Designing a small binder for a riboflavin kinase domain

How can a small protein grip a surface that is part greasy and part polar? This site, on a riboflavin kinase domain-containing protein from Oceanibaculum, sets a largely nonpolar helix beside an exposed strand, with glutamines and an aspartate at the margins. A binder has to cover the hydrocarbon while leaving the polar groups with partners. All structures and binding effects here are computed predictions, with no experimental measurements behind them.

Target: MGPAHRGRVAAGRGFASDRMALEPVHQGLQALAGGIGMVPGTLNLLLDLPFVGFLPFYVTEADLGVTVWTDHAPARKGLSIGRALIAGRYRGLILRGDEPDYPANQVEIACEVRLREHLGLADGDRLDFRLVDSFR

Starting binder: MSREILEKGAELLKEKLKNNPETLEEVRKRGRGLLLQVEVPEEYIIVVAEVEVLSENTFLFNVMDPSGDSYEVEVEI

The predicted pose of the binder on its target:
């Protein structure tokens, strides 16, 4: 098991929920997760340290066939994605944009549960994850 | 999900890489972990693939679908 990545929950802008509901996006993330459906929406996490880790999957809007971020993050060419266990238990995906001004300590988390509601998380609360190669 | 759909996805991915030199070069550069999504016709099913570089012209595709099924194939491009 790799190192723990620790941070605090931060406010999002709400774009991820609508975009992840788009069928190609939802299907693609589900396929990456080995058939596990990801709840639409991401949780923003500001890590205590700059992110150091390997996110092996890379996806563009051309790959998805729909606009996901170009209208609100036009400098982004793609998202880097990796599999993770969230809070030591929940299966999820870690996402980071590749635009130059993407914060070095930020990640976005998609998960099999709605993390804010399931864990009662508010902005500023602690959360951790560990990257994994597979969920089995 | 039928094996036929995953096999068709692998064929479409191979054609996509053959027809897109910039994408193919990015796959070679990263060495693995590049997600290349392919929509399989008639089914409107999104399949995705992890691509591992075995050599300059040989790749291992692990094609996956939303049901959790997968198909692994070595491809020459």
């Amino acid at each position: 098991m790799g190192p723990a990545h620790r941070g605090r929950v931060a406010a999002g802008r709400g774009f991820a929920s609508d975009r992840m509901a788009l069928e190609p996006v939802h299907q693609g993330l589900q396929a990456l997760a080995g058939g596990i459906g990801m709840v639409p929406g991401t949780l923003n996490l500001l890590l205590d340290l700059p992110f150091v880790g390997f996110l092996p999957f890379y996806v563009t809007e051309a790959d998805l066939g729909v606009t996901v971020w170009t209208d609100h993050a036009p400098a982004r060419k793609g998202l880097s994605i990796g599999r993770a266990l969230i809070a030591g238990r929940y299966r999820g995906l870690i996402l980071r944009g590749d635009e130059p001004d993407y914060p070095a300590n930020q990640v976005e988390i998609a998960c099999e549960v709605r993390l804010r509601e399931h864990l009662g998380l508010a902005d500023g609360d602690r959360l951790d994850f560990r990257l994994v190669d597979s969920f089995r | 999900m039928s094996r036929e759909i995953l096999e068709k996805g692998a064929e479409l991915l191979k054609e996509k890489l053959k027809n897109n030199p910039e994408t193919l070069e990015e796959v070679r550069k990263r060495g693995r972990g590049l997600l290349l999504q392919v929509e399989v016709p008639e089914e409107y099913i999104i399949v995705v693939a992890e691509v591992e570089v075995l050599s300059e012209n040989t790749f291992l595709f692990n094609v996956m679908d939303p049901s959790g099924d997968s198909y692994e194939v070595e491809v020459e491009i």

The starting binder, our first working design, pairs its first strand with the target's F57–Y58 segment. Its second strand and a later loop rest on the target helix spanning P24 to L32, and binder K16 forms a salt bridge with target D63. Each step mutates the working design and is compared with it.

Step 1. Is L36T expected to increase the binder's affinity for the target? Result: No; a large decrease is expected. Binder L36, in the first strand, only grazes target D63, yet with threonine no reliable pose emerges. So faint a contact cannot explain the loss; leucine may instead support the binder's own fold.

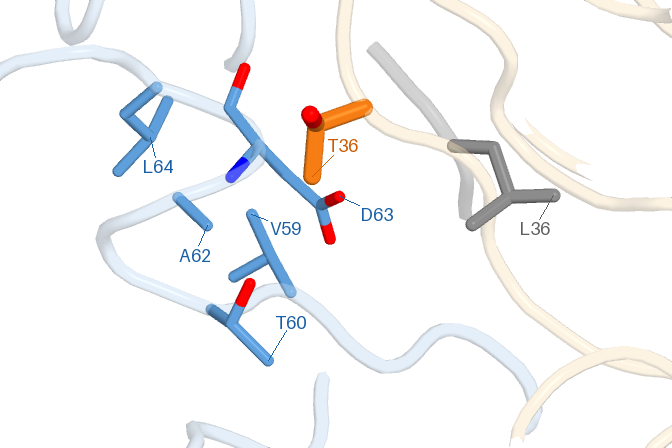
L36T laid onto the earlier design's pose near target V59, T60, D63 and L64, with the old side chain gray, the new one orange and target residues blue. Here and below, any dashes link polar atoms that lie close in one sampled model; some don't hold up in repeat predictions, and the text doesn't count them.

Step 2. Would the L36A variant bind the target more weakly than the working design, or more strongly? Result: More weakly, the model predicts. Again the binder cannot be placed with confidence. Alanine and threonine both remove nonpolar bulk, which suggests that leucine's size matters here. L36 stays.

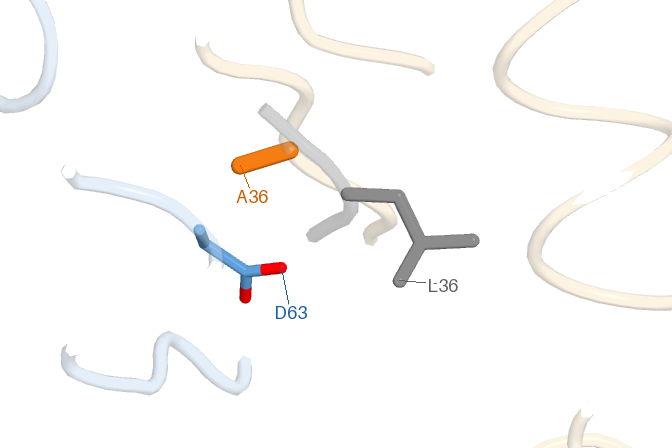
L36A beside target D63.

Step 3. Would K16W+R30Y+Q37N+I45F be a stronger or a weaker candidate for binding? Result: Much weaker, by prediction, and without a dependable pose. The mutations remove the charge that pairs with target D63, replace the arginine on target Y58, shorten the glutamine against target D63 and L64, and enlarge a residue skimming target Q27. Any could be responsible, and none is kept.

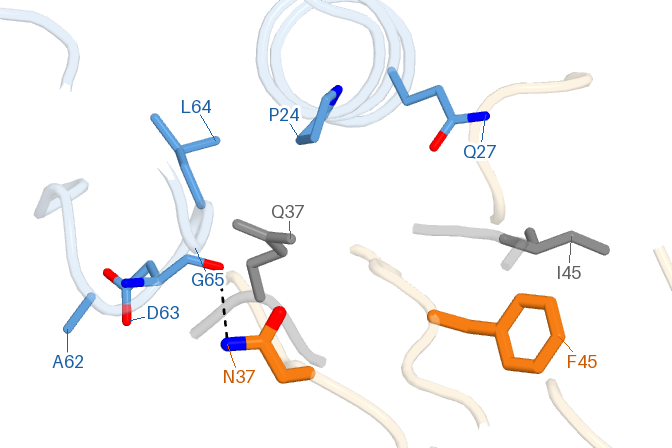
Q37N and I45F near target P24, Q27, D63 and L64.

Step 4. Is L35W expected to raise affinity? Result: No; little change is expected. Binder L35, in the first strand, lies against target L32, F57 and V59. Tryptophan keeps L32 and V59 and reaches target G28, L29 and I81, but gives up F57 and the backbone hydrogen bond to target Y58. Binder Q37 also leaves target D63. Gains and losses may cancel, and leucine remains.

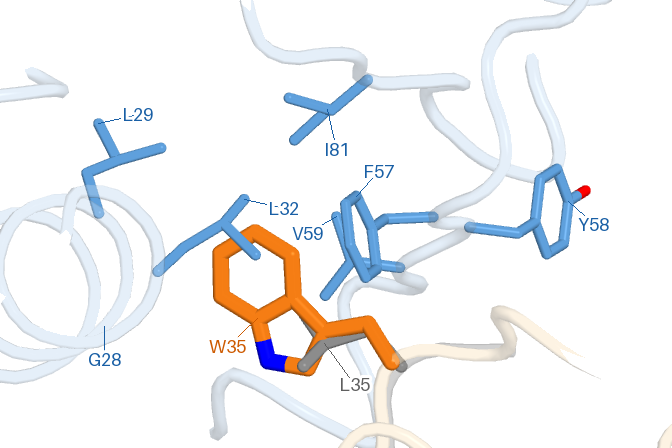
L35W among target G28, L29, L32, F57, V59 and I81.

Step 5. Would the Q37M variant bind more weakly or more strongly? Result: More strongly, the model predicts. Methionine keeps this first-strand position's contacts with target D63 and L64 and adds target G28 and V59, while binder Y44 gains a backbone hydrogen bond to target Q27. A flexible, nonpolar chain probably suits these greasy neighbours better than an amide does. Q37M enters the working design.

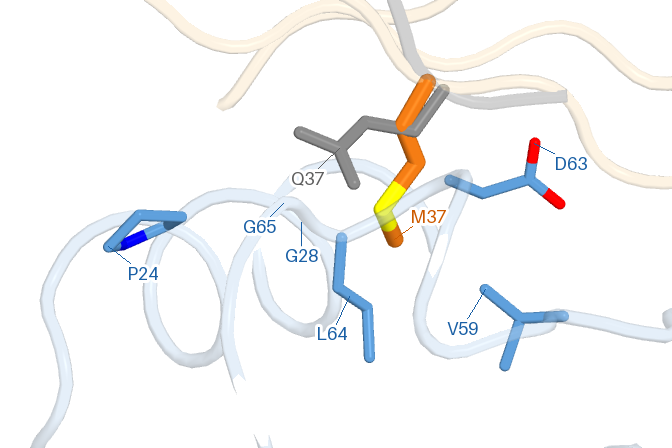
Q37M near target G28, V59, D63 and L64.

Step 6. Would R28K+Y44G+I45V+I46T be a stronger or a weaker candidate? Result: Much stronger, by prediction. In the second strand, T46 keeps isoleucine's backbone hydrogen bond to target Q27 and adds another hydrogen bond to it, though packing on target P24 lapses. Binder G44 and V45 meet Q27 much as their predecessors did, and helical position 28 still has no lasting target contact.

Elsewhere, binder M64 gains target L32, and binder M37 trades contact with target V59 for a backbone hydrogen bond to target D63. Threonine's hydroxyl is a plausible contributor, but the mutations are not tested separately here. All four are carried forward.

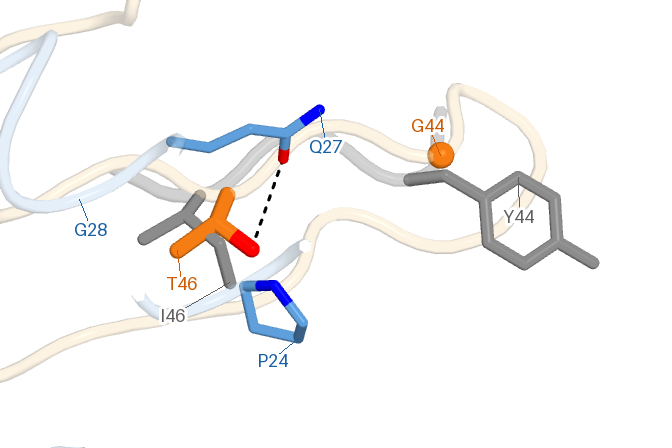
I46T and Y44G beside target P24, Q27 and G28.

Step 7. Is D65I+S67T expected to increase affinity? Result: No; it is expected to stay about the same. Binder position 65, in the third strand, brushes target A31 before and after, as loop position 67 does target G34 and G35. Binder V48 picks up target G28, but the mutated side chains seem too peripheral to add much. Neither is adopted.

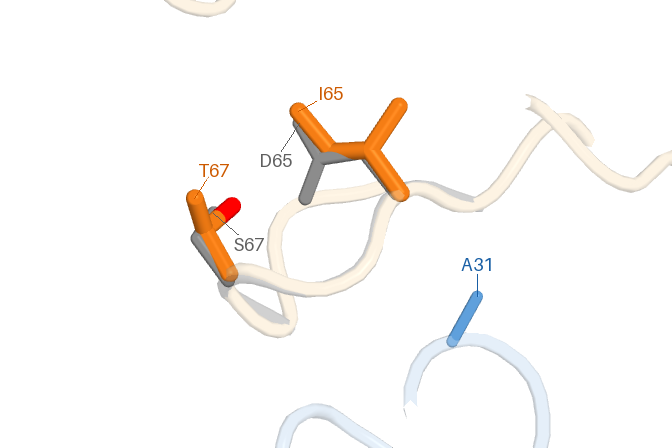
S67T and D65I with target A31.

Step 8. Would L34Y+V48I bind more weakly or more strongly? Result: More strongly, the model predicts. Binder Y34 takes over leucine's place against target Y58, setting ring against ring. In the second strand, I48 retains target A31 and L32 and adds G28, whose lack of a side chain may leave room for the extra carbon. Binder T46 gains target P24, while binder M37 loses G28. Both mutations join the working design, their separate shares unknown.

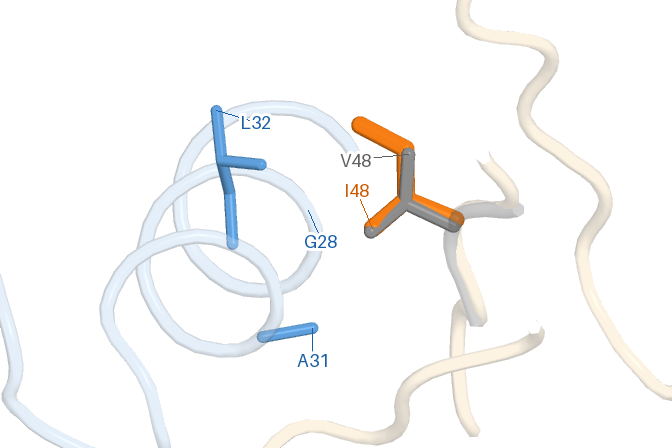
V48I against target G28, A31 and L32.

Step 9. Would L35A be a stronger or a weaker candidate? Result: Weaker, by prediction. Alanine preserves the backbone hydrogen bond to target Y58 but loses all of leucine's packing on target L32, F57, Y58 and V59. Binder Y34 gains target T60, apparently too little to make up for the uncovered nonpolar patch. L35 stays.

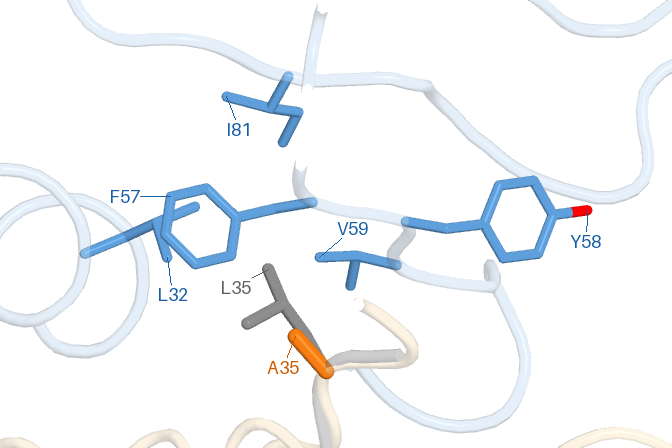
L35A facing target L32, F57, Y58, V59 and I81.

Step 10. Is R30S+L35F expected to improve affinity? Result: No; a large drop is expected. In the binder's second helix, serine loses arginine's hold on target Y58 and merely grazes target F54. Binder F35 reaches target G28, L29 and I81 but abandons L32, F57 and Y58, including the backbone bond. Binder Y34 and M64 lose packing too. Tryptophan makes a similar shift without a predicted penalty, so bulk alone is an unlikely cause. The pair is discarded.

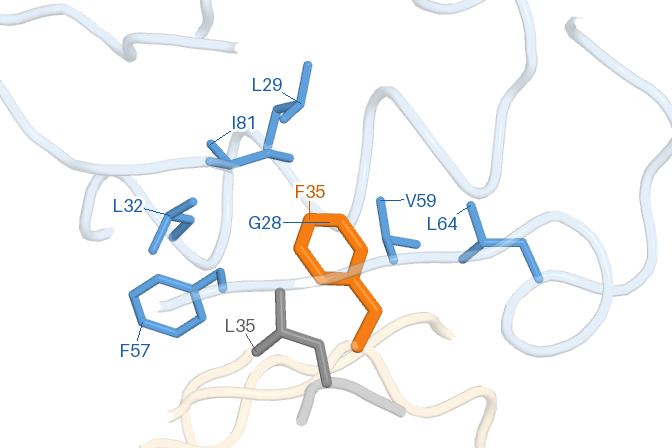
L35F among target G28, L29, L32, F57, V59 and I81.

Step 11. Would Y34M+D65Y bind more weakly or more strongly? Result: More weakly, the model predicts. Binder M34 still rests on target Y58, and binder Y65 hardly reaches target A31, like the aspartate before it. The contacts offer no clear explanation, although a flat ring may fit Y58 better than a flexible chain. Neither mutation is kept.

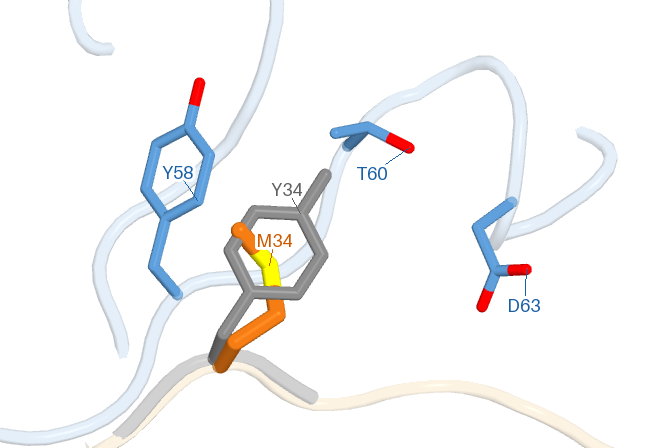
Y34M near target Y58, T60 and D63.

Step 12. Would G44I+D65Q+P66Y+S67R be a stronger or a weaker candidate? Result: Far weaker, by prediction. Binder Y66 keeps proline's packing on target Q27 and Q30 and its backbone hydrogen bond to Q30, and the other three positions remain marginal. With contacts so similar, the cause may lie in backbone shape, since glycine permits unusual angles and proline stiffens a loop. The working design stands.

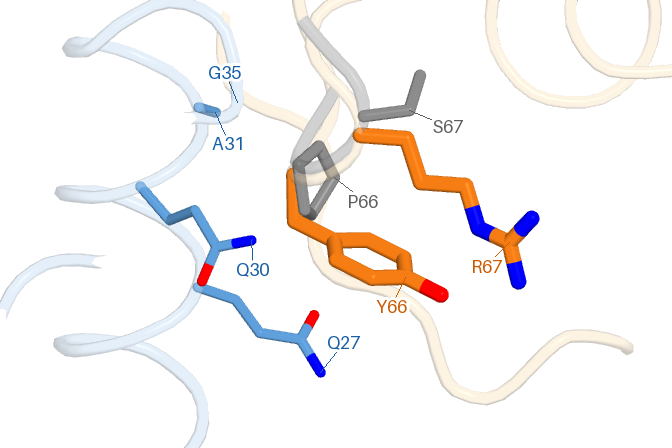
P66Y and S67R near target Q27, Q30, A31 and G35.

Step 13. Is G33K+E50D expected to increase affinity? Result: No; a steep decrease is expected. Binder K33 keeps the backbone pairing with target Y58 and adds packing on target P56 and F57, while the shorter binder D50 still touches F57. Extra contact evidently need not help. Lysine may crowd the paired strands, though the aspartate could also be at fault. Both are dropped.

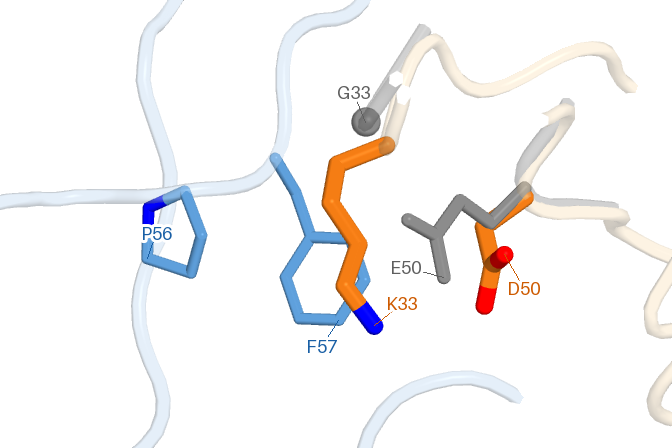
G33K and E50D beside target P56 and F57.

Step 14. Would T46R bind more weakly or more strongly? Result: More weakly, the model predicts. Arginine retains packing on target P24 and Q27 and the backbone bond to Q27, but threonine's additional hydrogen bond disappears, and binder I48 loses target L32. This suggests that a short hydroxyl side chain suits the glutamine better than a long, charged one. T46 stays.

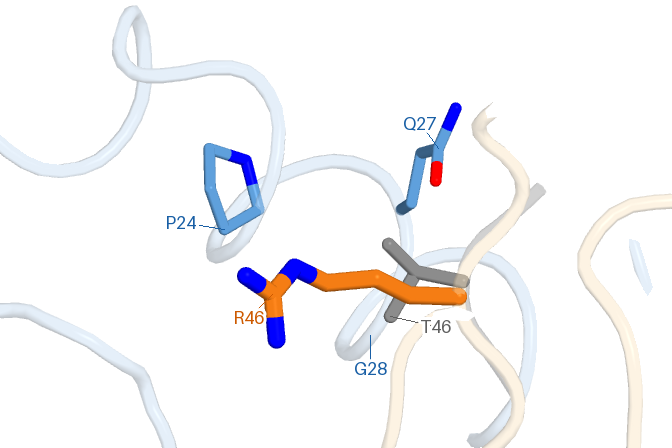
T46R against target P24, Q27 and G28.

Step 15. Would M64F be a stronger or a weaker candidate? Result: Much weaker, by prediction. From the third strand, binder M64 covers target A31 and L32, whereas phenylalanine meets only A31. A rigid ring probably cannot follow the helix surface as methionine does, and a new hydrogen bond from binder Y34 to target D63 fails to compensate. M64 stays.

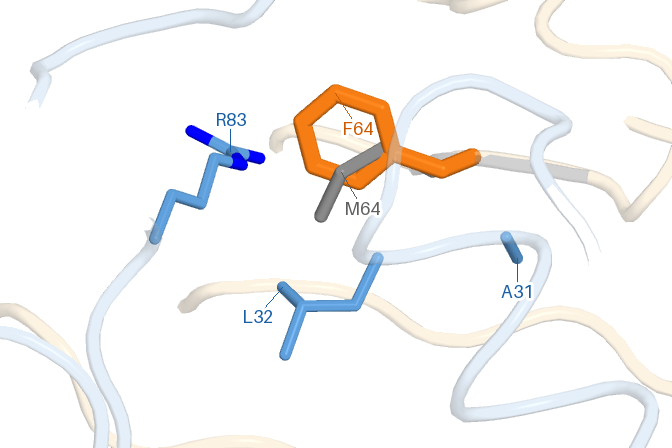
M64F near target A31, L32 and R83.

Step 16. Is L35Y+E50A expected to raise affinity? Result: No; a large decrease is expected. Binder Y35 keeps target L32, F57 and the backbone bond, but stops packing on target Y58 and V59. Binder A50 no longer reaches F57, and binder M64 loses L32, despite new contacts from binder M37 and G44. Poorer coverage of the nonpolar patch is a likely cause, though the blame cannot be divided. Neither mutation is retained.

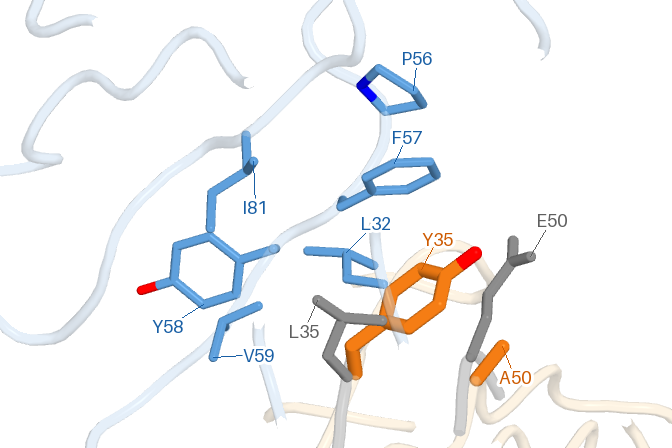
L35Y and E50A around target L32, F57, Y58 and V59.

Step 17. Would L36G+I48V bind more weakly or more strongly? Result: Far more weakly, the model predicts. Binder V48 touches the same target G28, A31 and L32 as isoleucine, and binder G36 still only skims target D63. Binder Y34 leaves target Y58 and hydrogen bonds to D63. Valine served in earlier working designs, while both single replacements of L36 fared poorly, so glycine is the likelier cause. The pair is set aside.

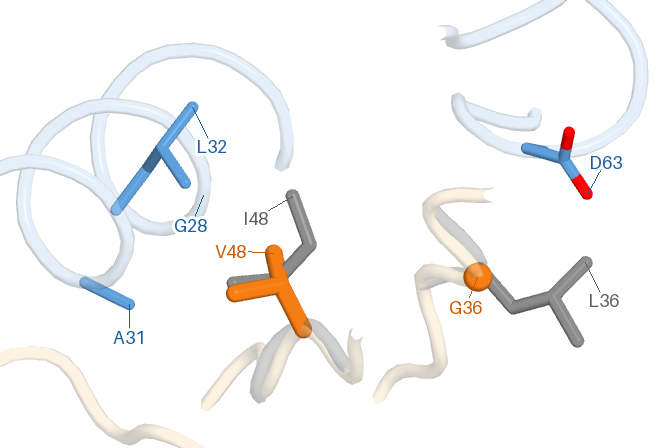
I48V and L36G with target G28, A31, L32 and D63.

The best design overall comes from step 8 and carries R28K+L34Y+Q37M+Y44G+I45V+I46T+V48I. It is predicted to bind far better than the starting binder, with a confidently modelled interface.

Final binder: MSREILEKGAELLKEKLKNNPETLEEVKKRGRGYLLMVEVPEEGVTVIAEVEVLSENTFLFNVMDPSGDSYEVEVEI

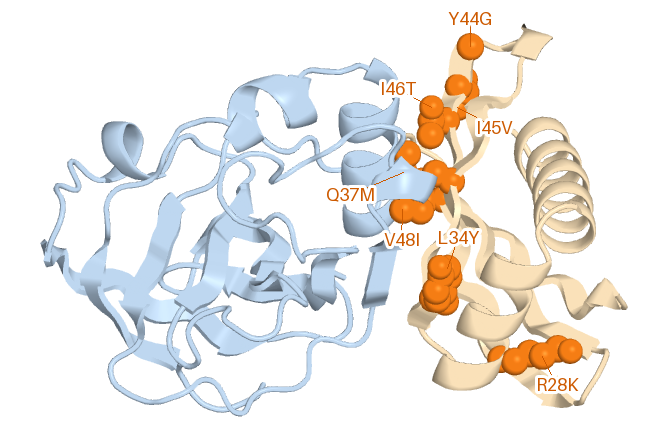
The final complex, with the target pale blue, the binder pale orange and side chains that differ from the start as orange spheres.

What does this target want from a binder? The predictions favor backbone pairing with target Y58 through binder G33 and L35, with binder R30 and Y34 against its ring. They favor fitted, nonaromatic hydrophobic side chains at the centre: L35 on target L32, F57 and V59, I48 and M64 on the target helix, and M37 on target L64. At the rim, the favored design sets T46 against target Q27, P66 against target Q30, E50 against target F57 and K16 against target D63, although only T46 among these is tested alone.

The predictions argue against shrinking binder L35 or L36, even though the latter scarcely meets the target, and against phenylalanine at binder position 64 or arginine at 46. Tryptophan at 35 is tolerated without gain. Replacing binder G33, G44 or P66 looks risky, but that evidence comes only from combined mutations.